Substitutions in a nanobody against an XRE family regulator

The starting design is a nanobody modelled against an XRE family transcriptional regulator from Mucilaginibacter, possibly a single domain of that protein. It sits with all three CDR loops on a mostly helical patch. Every structure and binding effect described here is computed, and none has been measured.

Target sequence: MLNRKGMAFKPYLVKFFIFCFAPMAKHFISPEAIEIVSRNVRKYRTDKGVSMETLADLIGIEYTVIARLETKKSNPSISVVYAIAKALDISPSLLLSDIA

Starting nanobody: EVQLLESGGGLVQAGDSLRLSCAASGRTSGKWLMGWFRQAPGKEREFVAAIRWIIGSTDYADSVKGRFTISRDNAKNTVYLQMNSLKPEDTAIYYCAAPERFSIYSESSPEVYAYWGQGTQVTVSS

Computed backbone of the complex, before any changes:
Amino acid sequence: MLNRKGMAFKPYLVKFFIFCFAPMAKHFISPEAIEIVSRNVRKYRTDKGVSMETLADLIGIEYTVIARLETKKSNPSISVVYAIAKALDISPSLLLSDIA
Amino acid sequence: EVQLLESGGGLVQAGDSLRLSCAASGRTSGKWLMGWFRQAPGKEREFVAAIRWIIGSTDYADSVKGRFTISRDNAKNTVYLQMNSLKPEDTAIYYCAAPERFSIYSESSPEVYAYWGQGTQVTVSS
């Protein structure tokens, strides 16, 4: 992409954005399921006294993965859900349960 | 790399208590789990106990529940295994172990652990 004002353009940032946001295939999204998991992760993490940073570091994933999950901005993978449950020493079923 | 140094083994009588220590050192900040295993002559290495550094939760083999207690001192990077009501069948070399990285697999599985101490002998005479 040419910059019309001659400003430097960083192609790796453009590739990164395109790669990160490009849809690969359609898939089902449930806002209700995302809400349940988001709420439960926040609940059990805070009950255990673990910060988002500490949880991410423990698992070996980026802080933003936890942050986006807990703010309902992502549909987390099963792998991430299992890793969070393991790190918090709880059953993954607790993260998936609709608890009032 | 993690280095593990066990201490506290010895010869005791049945019914006695013994406390093992495992000092962990090294550059890794990824330690999330520490385990104790044991190996009696002619037997496979078996899980004894595990503790999670951050949250402090514990797991025990059924054969030691109620008799053994695992604990940690975060400031000293040390885990302890308090062994009460010792029996001759507890005779074994006891190893502490630490994983290289986080894993969703069971803490009772030796494959989870990459670093092992040299072992300390516990002998319980009847």

Numbering is sequential along each chain and follows no antibody scheme. In CDR1, W32 rests on target L58 and K86. In CDR2, R52 forms a salt bridge with target D89, S57 hydrogen-bonds to it, and I55 lies against target L88 and D89. In CDR3, F102 and I104 make nonpolar contacts, while E107 and the Y105 backbone engage target K86. Each design is compared with the parent sequence, the best one up to that point.

1. What does F102N do in CDR3, where the phenylalanine contacts target L58, I59, A83, K86 and A87? It is predicted to be highly damaging. No reliable binding mode emerges, probably because a small polar amide cannot cover this largely hydrophobic surface.

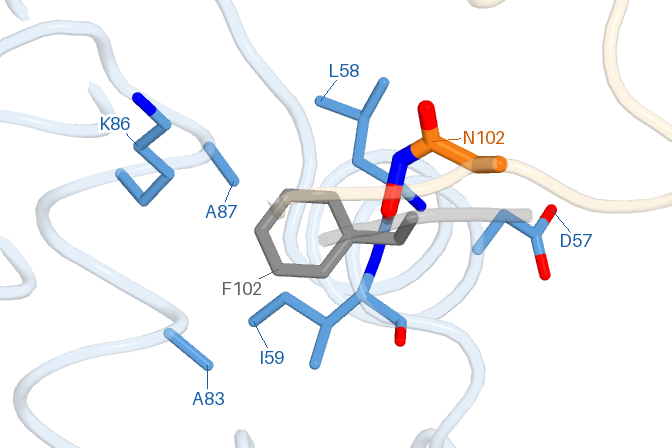
F102N is shown with target D57, L58, I59, A83, K86 and A87, with the old side chain gray, the new one orange and the target's residues blue. Here and below, any dashes link polar atoms that lie close in one sampled model; the text follows the consensus of the predictions, so the two can differ.

2. How does S103T fare, at a CDR3 serine that only grazes target K86? It is predicted to be tolerated, with essentially no change, and the parent sequence stays. Threonine grazes the same lysine, so the extra methyl group seems to add little here.

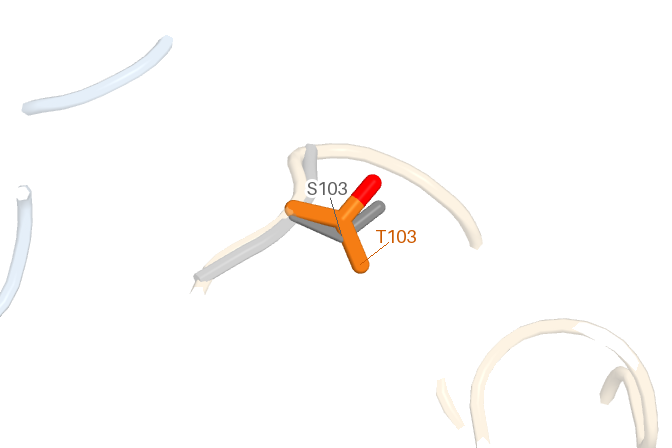
S103T is shown, with no target residue close enough to be drawn.

3. What follows from S103Y+Y105F+S106D, given that both serines skim target K86 and the Y105 backbone hydrogen-bonds to it? The modelled interface deteriorates sharply, leaving the nanobody's placement uncertain. A bulky ring at 103 may disturb CDR3, but the three effects cannot be separated.

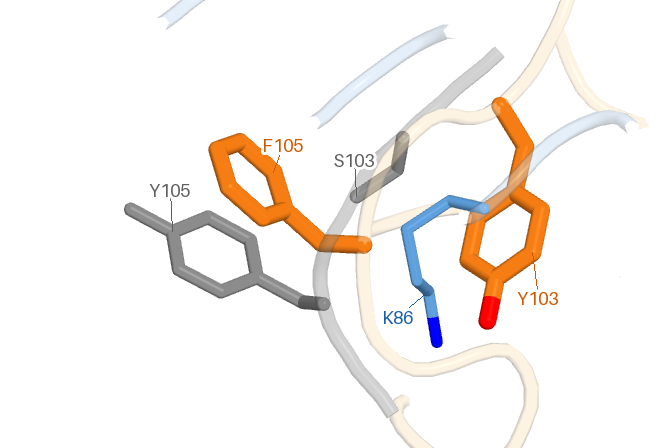
Y105F and S103Y are shown with target K86.

4. How does W32F+S57T+F102M compare, when W32 rests on target L58 and K86, S57 bonds to target D89, and F102 covers the hydrophobic patch? This design is a far poorer predicted binder, with no dependable docked structure. Shrinking one aromatic side chain and removing another could cost nonpolar contact, though no single substitution can be blamed.

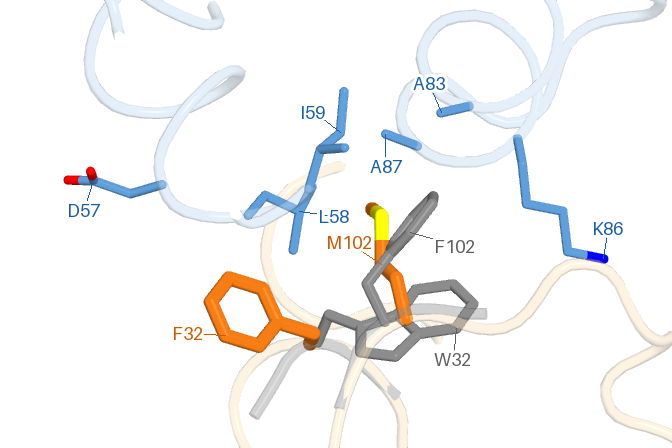
F102M and W32F are laid onto the earlier design's pose, with target D57, L58, I59, A83, K86 and A87.

5. What happens with I55L+S57I+S106D, where I55 touches target L88 and D89, S57 hydrogen-bonds to target D89, and S106 brushes target K86? The design outperforms in silico and becomes the parent sequence. L55 now lies against target K48 and L88, I57 touches target D89 without the hydrogen bond, and D106 remains marginal. Elsewhere, the G30 backbone bonds to target D57, W32 reaches target A87, and R52 bonds to the backbone of target K86, while Y105 loses its backbone bond. The nanobody appears to settle a little differently, but the credit belongs to the three substitutions together.

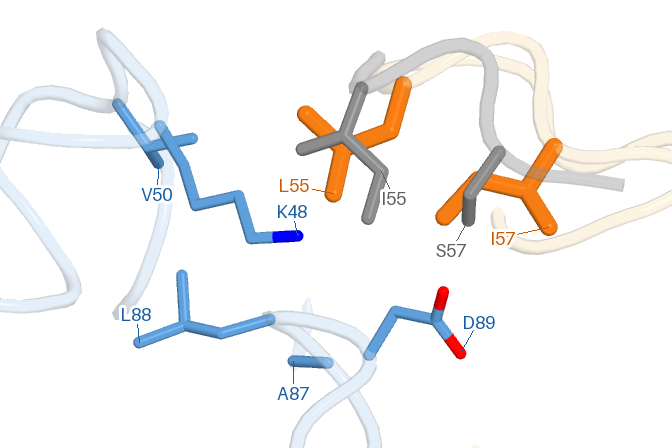
I55L and S57I are shown with target K48, V50, A87, L88 and D89.

6. What is the effect of F102I, at the ring that still spans target L58, I59, A83, K86 and A87? The design is predicted to bind much more weakly, and its position on the target is unresolved. Isoleucine is hydrophobic too, so the patch probably also needs the reach and flat shape of phenylalanine.

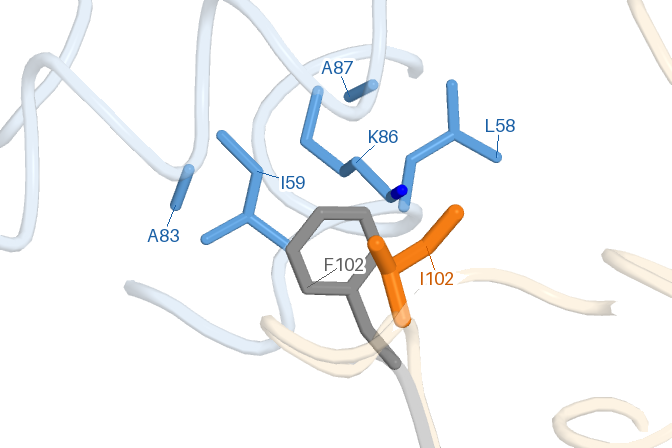
F102I is shown with target L58, I59, A83, K86 and A87.

7. How does R52L fare, when the arginine pairs with target D89 and bonds to the backbone of target K86, near that lysine's positive charge? It underperforms badly in silico, yielding no trustworthy complex. Leucine can make neither polar interaction, and that loss likely outweighs any relief of charge repulsion.

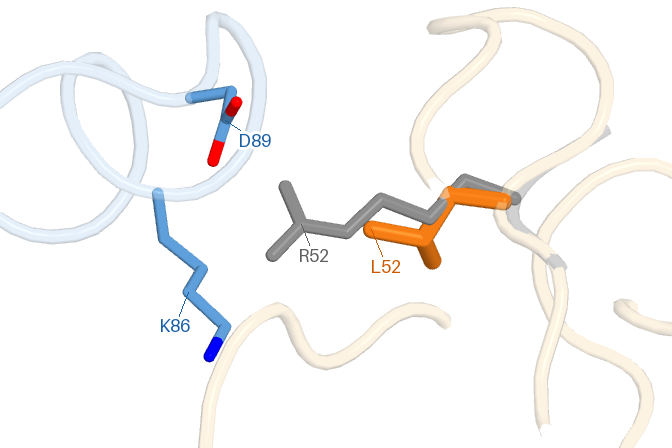
R52L is laid onto the earlier design's pose, with target K86 and D89.

8. What comes of I104Q, at a CDR3 residue that now leans on target K86? The substitution is predicted to be severely damaging, with no convincing placement. Isoleucine may suit the hydrocarbon stem of the lysine better than polar glutamine does, or help shape the loop.

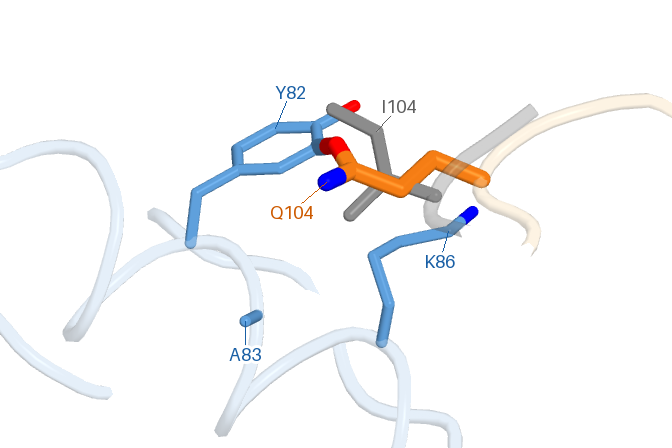
I104Q is shown with target Y82, A83 and K86.

9. What does R52T+F102N+I104T do, replacing the partner of target D89, the ring on the hydrophobic patch, and the isoleucine against target K86? The modelled interface deteriorates drastically, and no clear binding mode remains. F102N was already costly alone in the starting design, and the other two positions have also proved sensitive, so each may contribute.

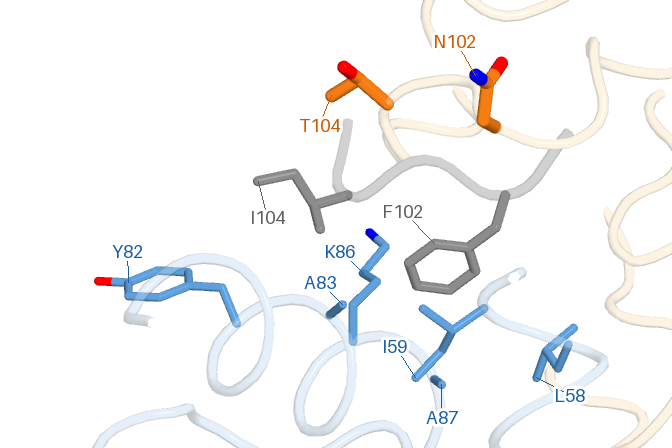
F102N and I104T are laid onto the earlier design's pose, with target L58, I59, Y82, A83, K86 and A87.

10. How does G30S+F102M+D106G perform, where the G30 backbone bonds to target D57, F102 covers its patch, and D106 skims target K86? It is a much poorer predicted binder that cannot be placed reliably. Losing the ring is a plausible cause, but removing one glycine and adding another could also alter both loops.

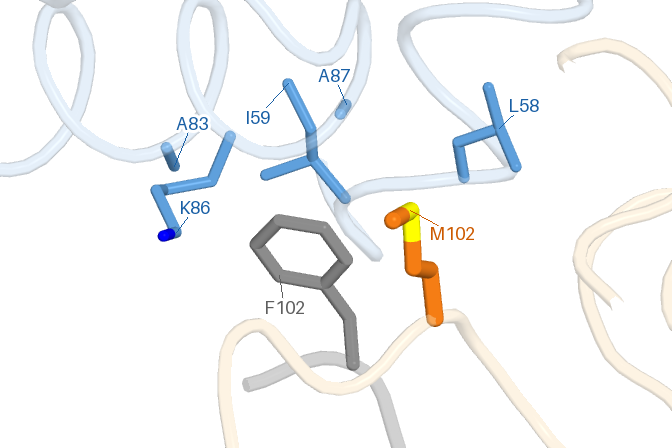
F102M is shown with target L58, I59, A83, K86 and A87.

11. What results from I57N, at the CDR2 isoleucine lying against target D89? The design is predicted to bind far more weakly. N57 hydrogen-bonds to target D89, I104 touches target Y82, and Y105 regains its backbone bond to target K86. However, three contacts disappear: G30 with target D57, W32 with target A87, and L55 with target K48. All three arrived in design 5, which suggests that I57 supports that seating and that a local hydrogen bond is a poor exchange for it.

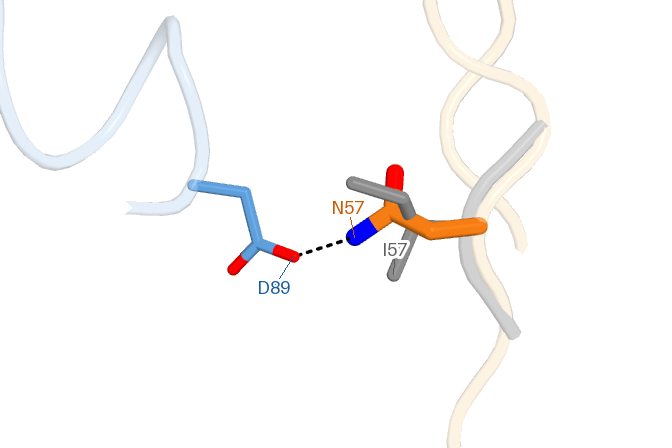
I57N is shown with target D89.

12. What about L55W, where the leucine sits against target K48 and L88? It underperforms by a wide margin in silico, with no settled docking arrangement. The large, rigid indole may not fit a site that accommodates leucine or isoleucine.

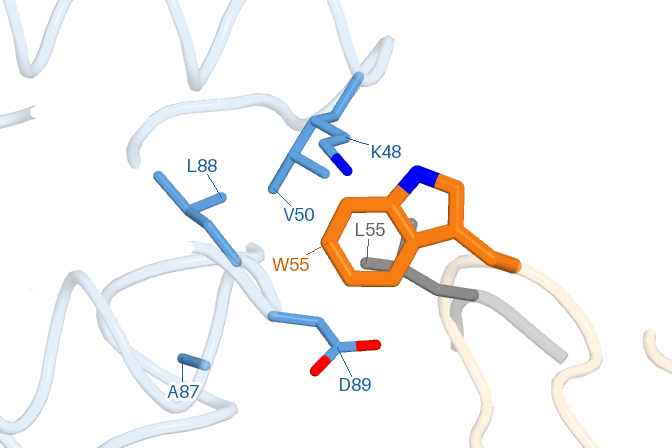
L55W is shown with target K48, V50, A87, L88 and D89.

13. How does S103T behave in the current parent sequence, where the serine still only brushes target K86? This time it is predicted to be strongly damaging, and the complex becomes uncertain. The contacts do not explain the contrast with design 2, so tolerance in one background may not transfer to another.

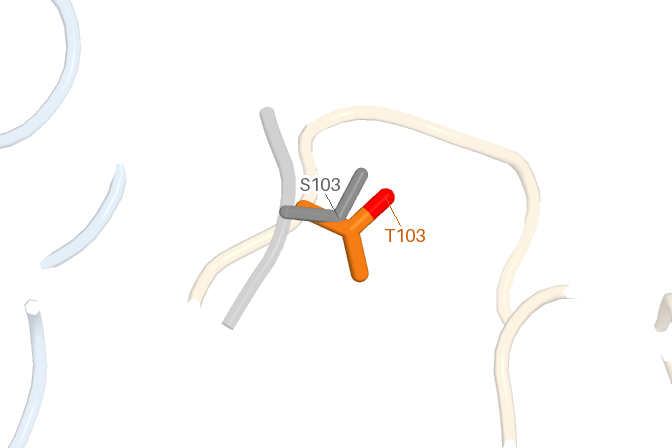
S103T is shown without target residues, none being near enough to draw.

14. What does S103D do at that same lightly contacting serine beside target K86? The modelled interface deteriorates greatly, and no credible placement is found. A negative charge might be poorly accommodated next to the hydrophobic patch, but uncharged threonine also fares badly in this parent sequence, so loop geometry may be involved.

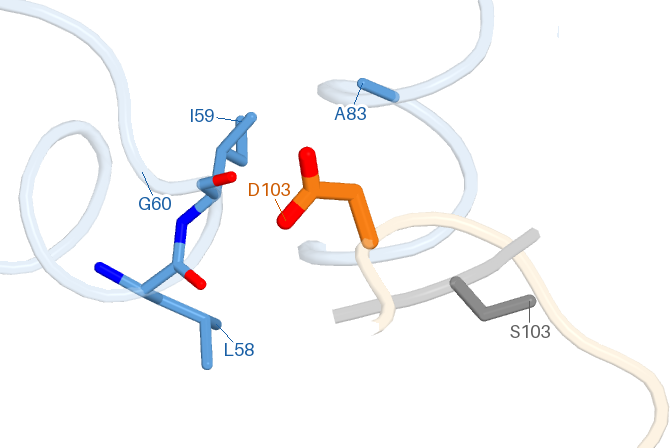
S103D is laid onto the earlier design's pose, with target L58, I59, G60 and A83.

15. What is the effect of L55N on the leucine that meets target K48 and L88? The design is a far poorer predicted binder, lacking a well-defined position. Asparagine is similar in size but polar. Together with L55W, this suggests that the site needs both moderate size and nonpolar character.

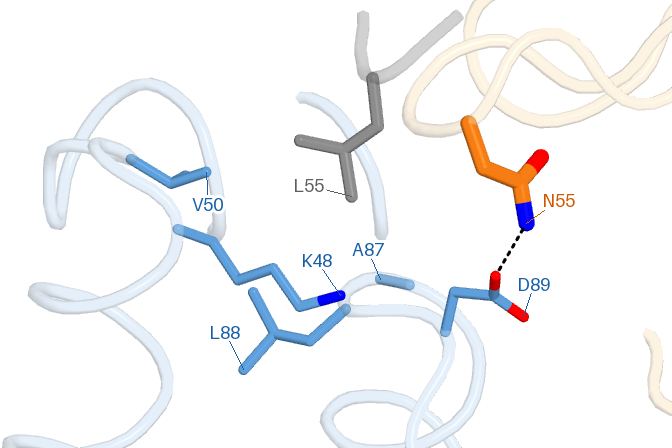
L55N is shown with target K48, V50, A87, L88 and D89.

16. How does F102Y fare, adding a hydroxyl to the ring on target L58, I59, A83, K86 and A87? It is predicted to bind much more weakly, with no dependable binding mode. The hydroxyl may be crowded or buried without a partner, so an aromatic ring alone seems insufficient.

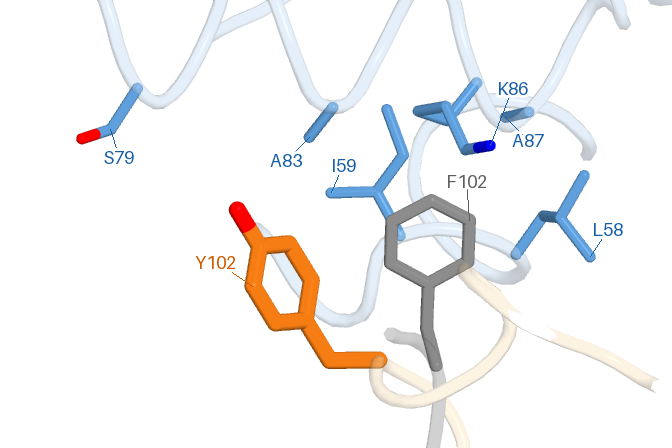
F102Y is shown with target L58, I59, S79, A83, K86 and A87.

17. What happens with Y105S, at a CDR3 tyrosine now only in faint contact with target K86? It is predicted to be advantageous and is carried forward. The S105 backbone hydrogen-bonds to target K86. Since the bond comes from the main chain, the smaller side chain probably helps indirectly, by letting the loop sit more favorably.

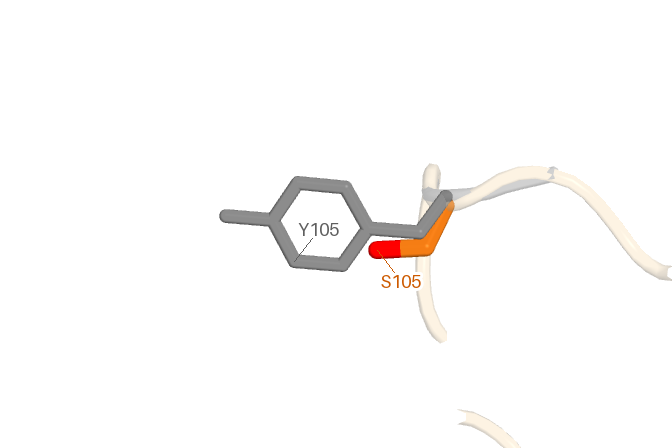
Y105S is shown, with no target residue within drawing range.

Design 17 is the best overall, carrying I55L+S57I+Y105S+S106D. It is a better predicted binder than the starting design, and its interface is modelled with moderate confidence.

Final nanobody: EVQLLESGGGLVQAGDSLRLSCAASGRTSGKWLMGWFRQAPGKEREFVAAIRWILGITDYADSVKGRFTISRDNAKNTVYLQMNSLKPEDTAIYYCAAPERFSISDESSPEVYAYWGQGTQVTVSS

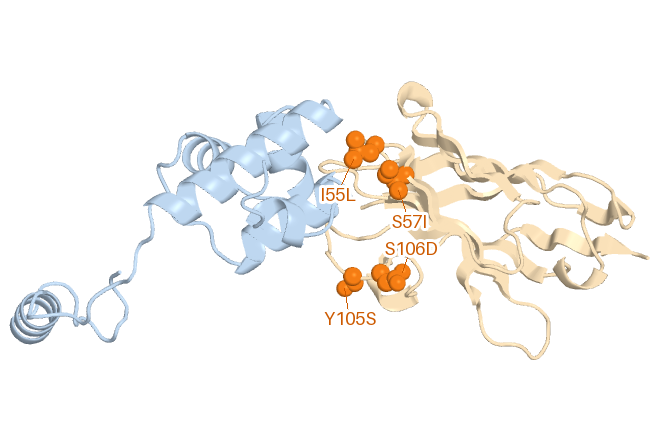
The whole final complex is shown with the target pale blue, the nanobody pale orange, and side chains that differ from the start as orange spheres.

Against this target, the predictions favor phenylalanine at nanobody position 102, covering target L58, I59, A83, K86 and A87, and arginine at 52, pairing with target D89. They favor medium-sized aliphatic side chains around these: leucine at 55 against target K48 and L88, isoleucine at 57 against target D89, and isoleucine at 104 against target K86. That lysine also meets the backbone of a small serine at 105, along with W32 and E107, although neither of those two is tested alone. In the nanobody, the predictions argue against a polar, aliphatic or hydroxylated replacement for F102, losing the charge at 52, polar amides at 55, 57 or 104, a bulky ring at 55, and replacing S103 once design 5's substitutions are in place.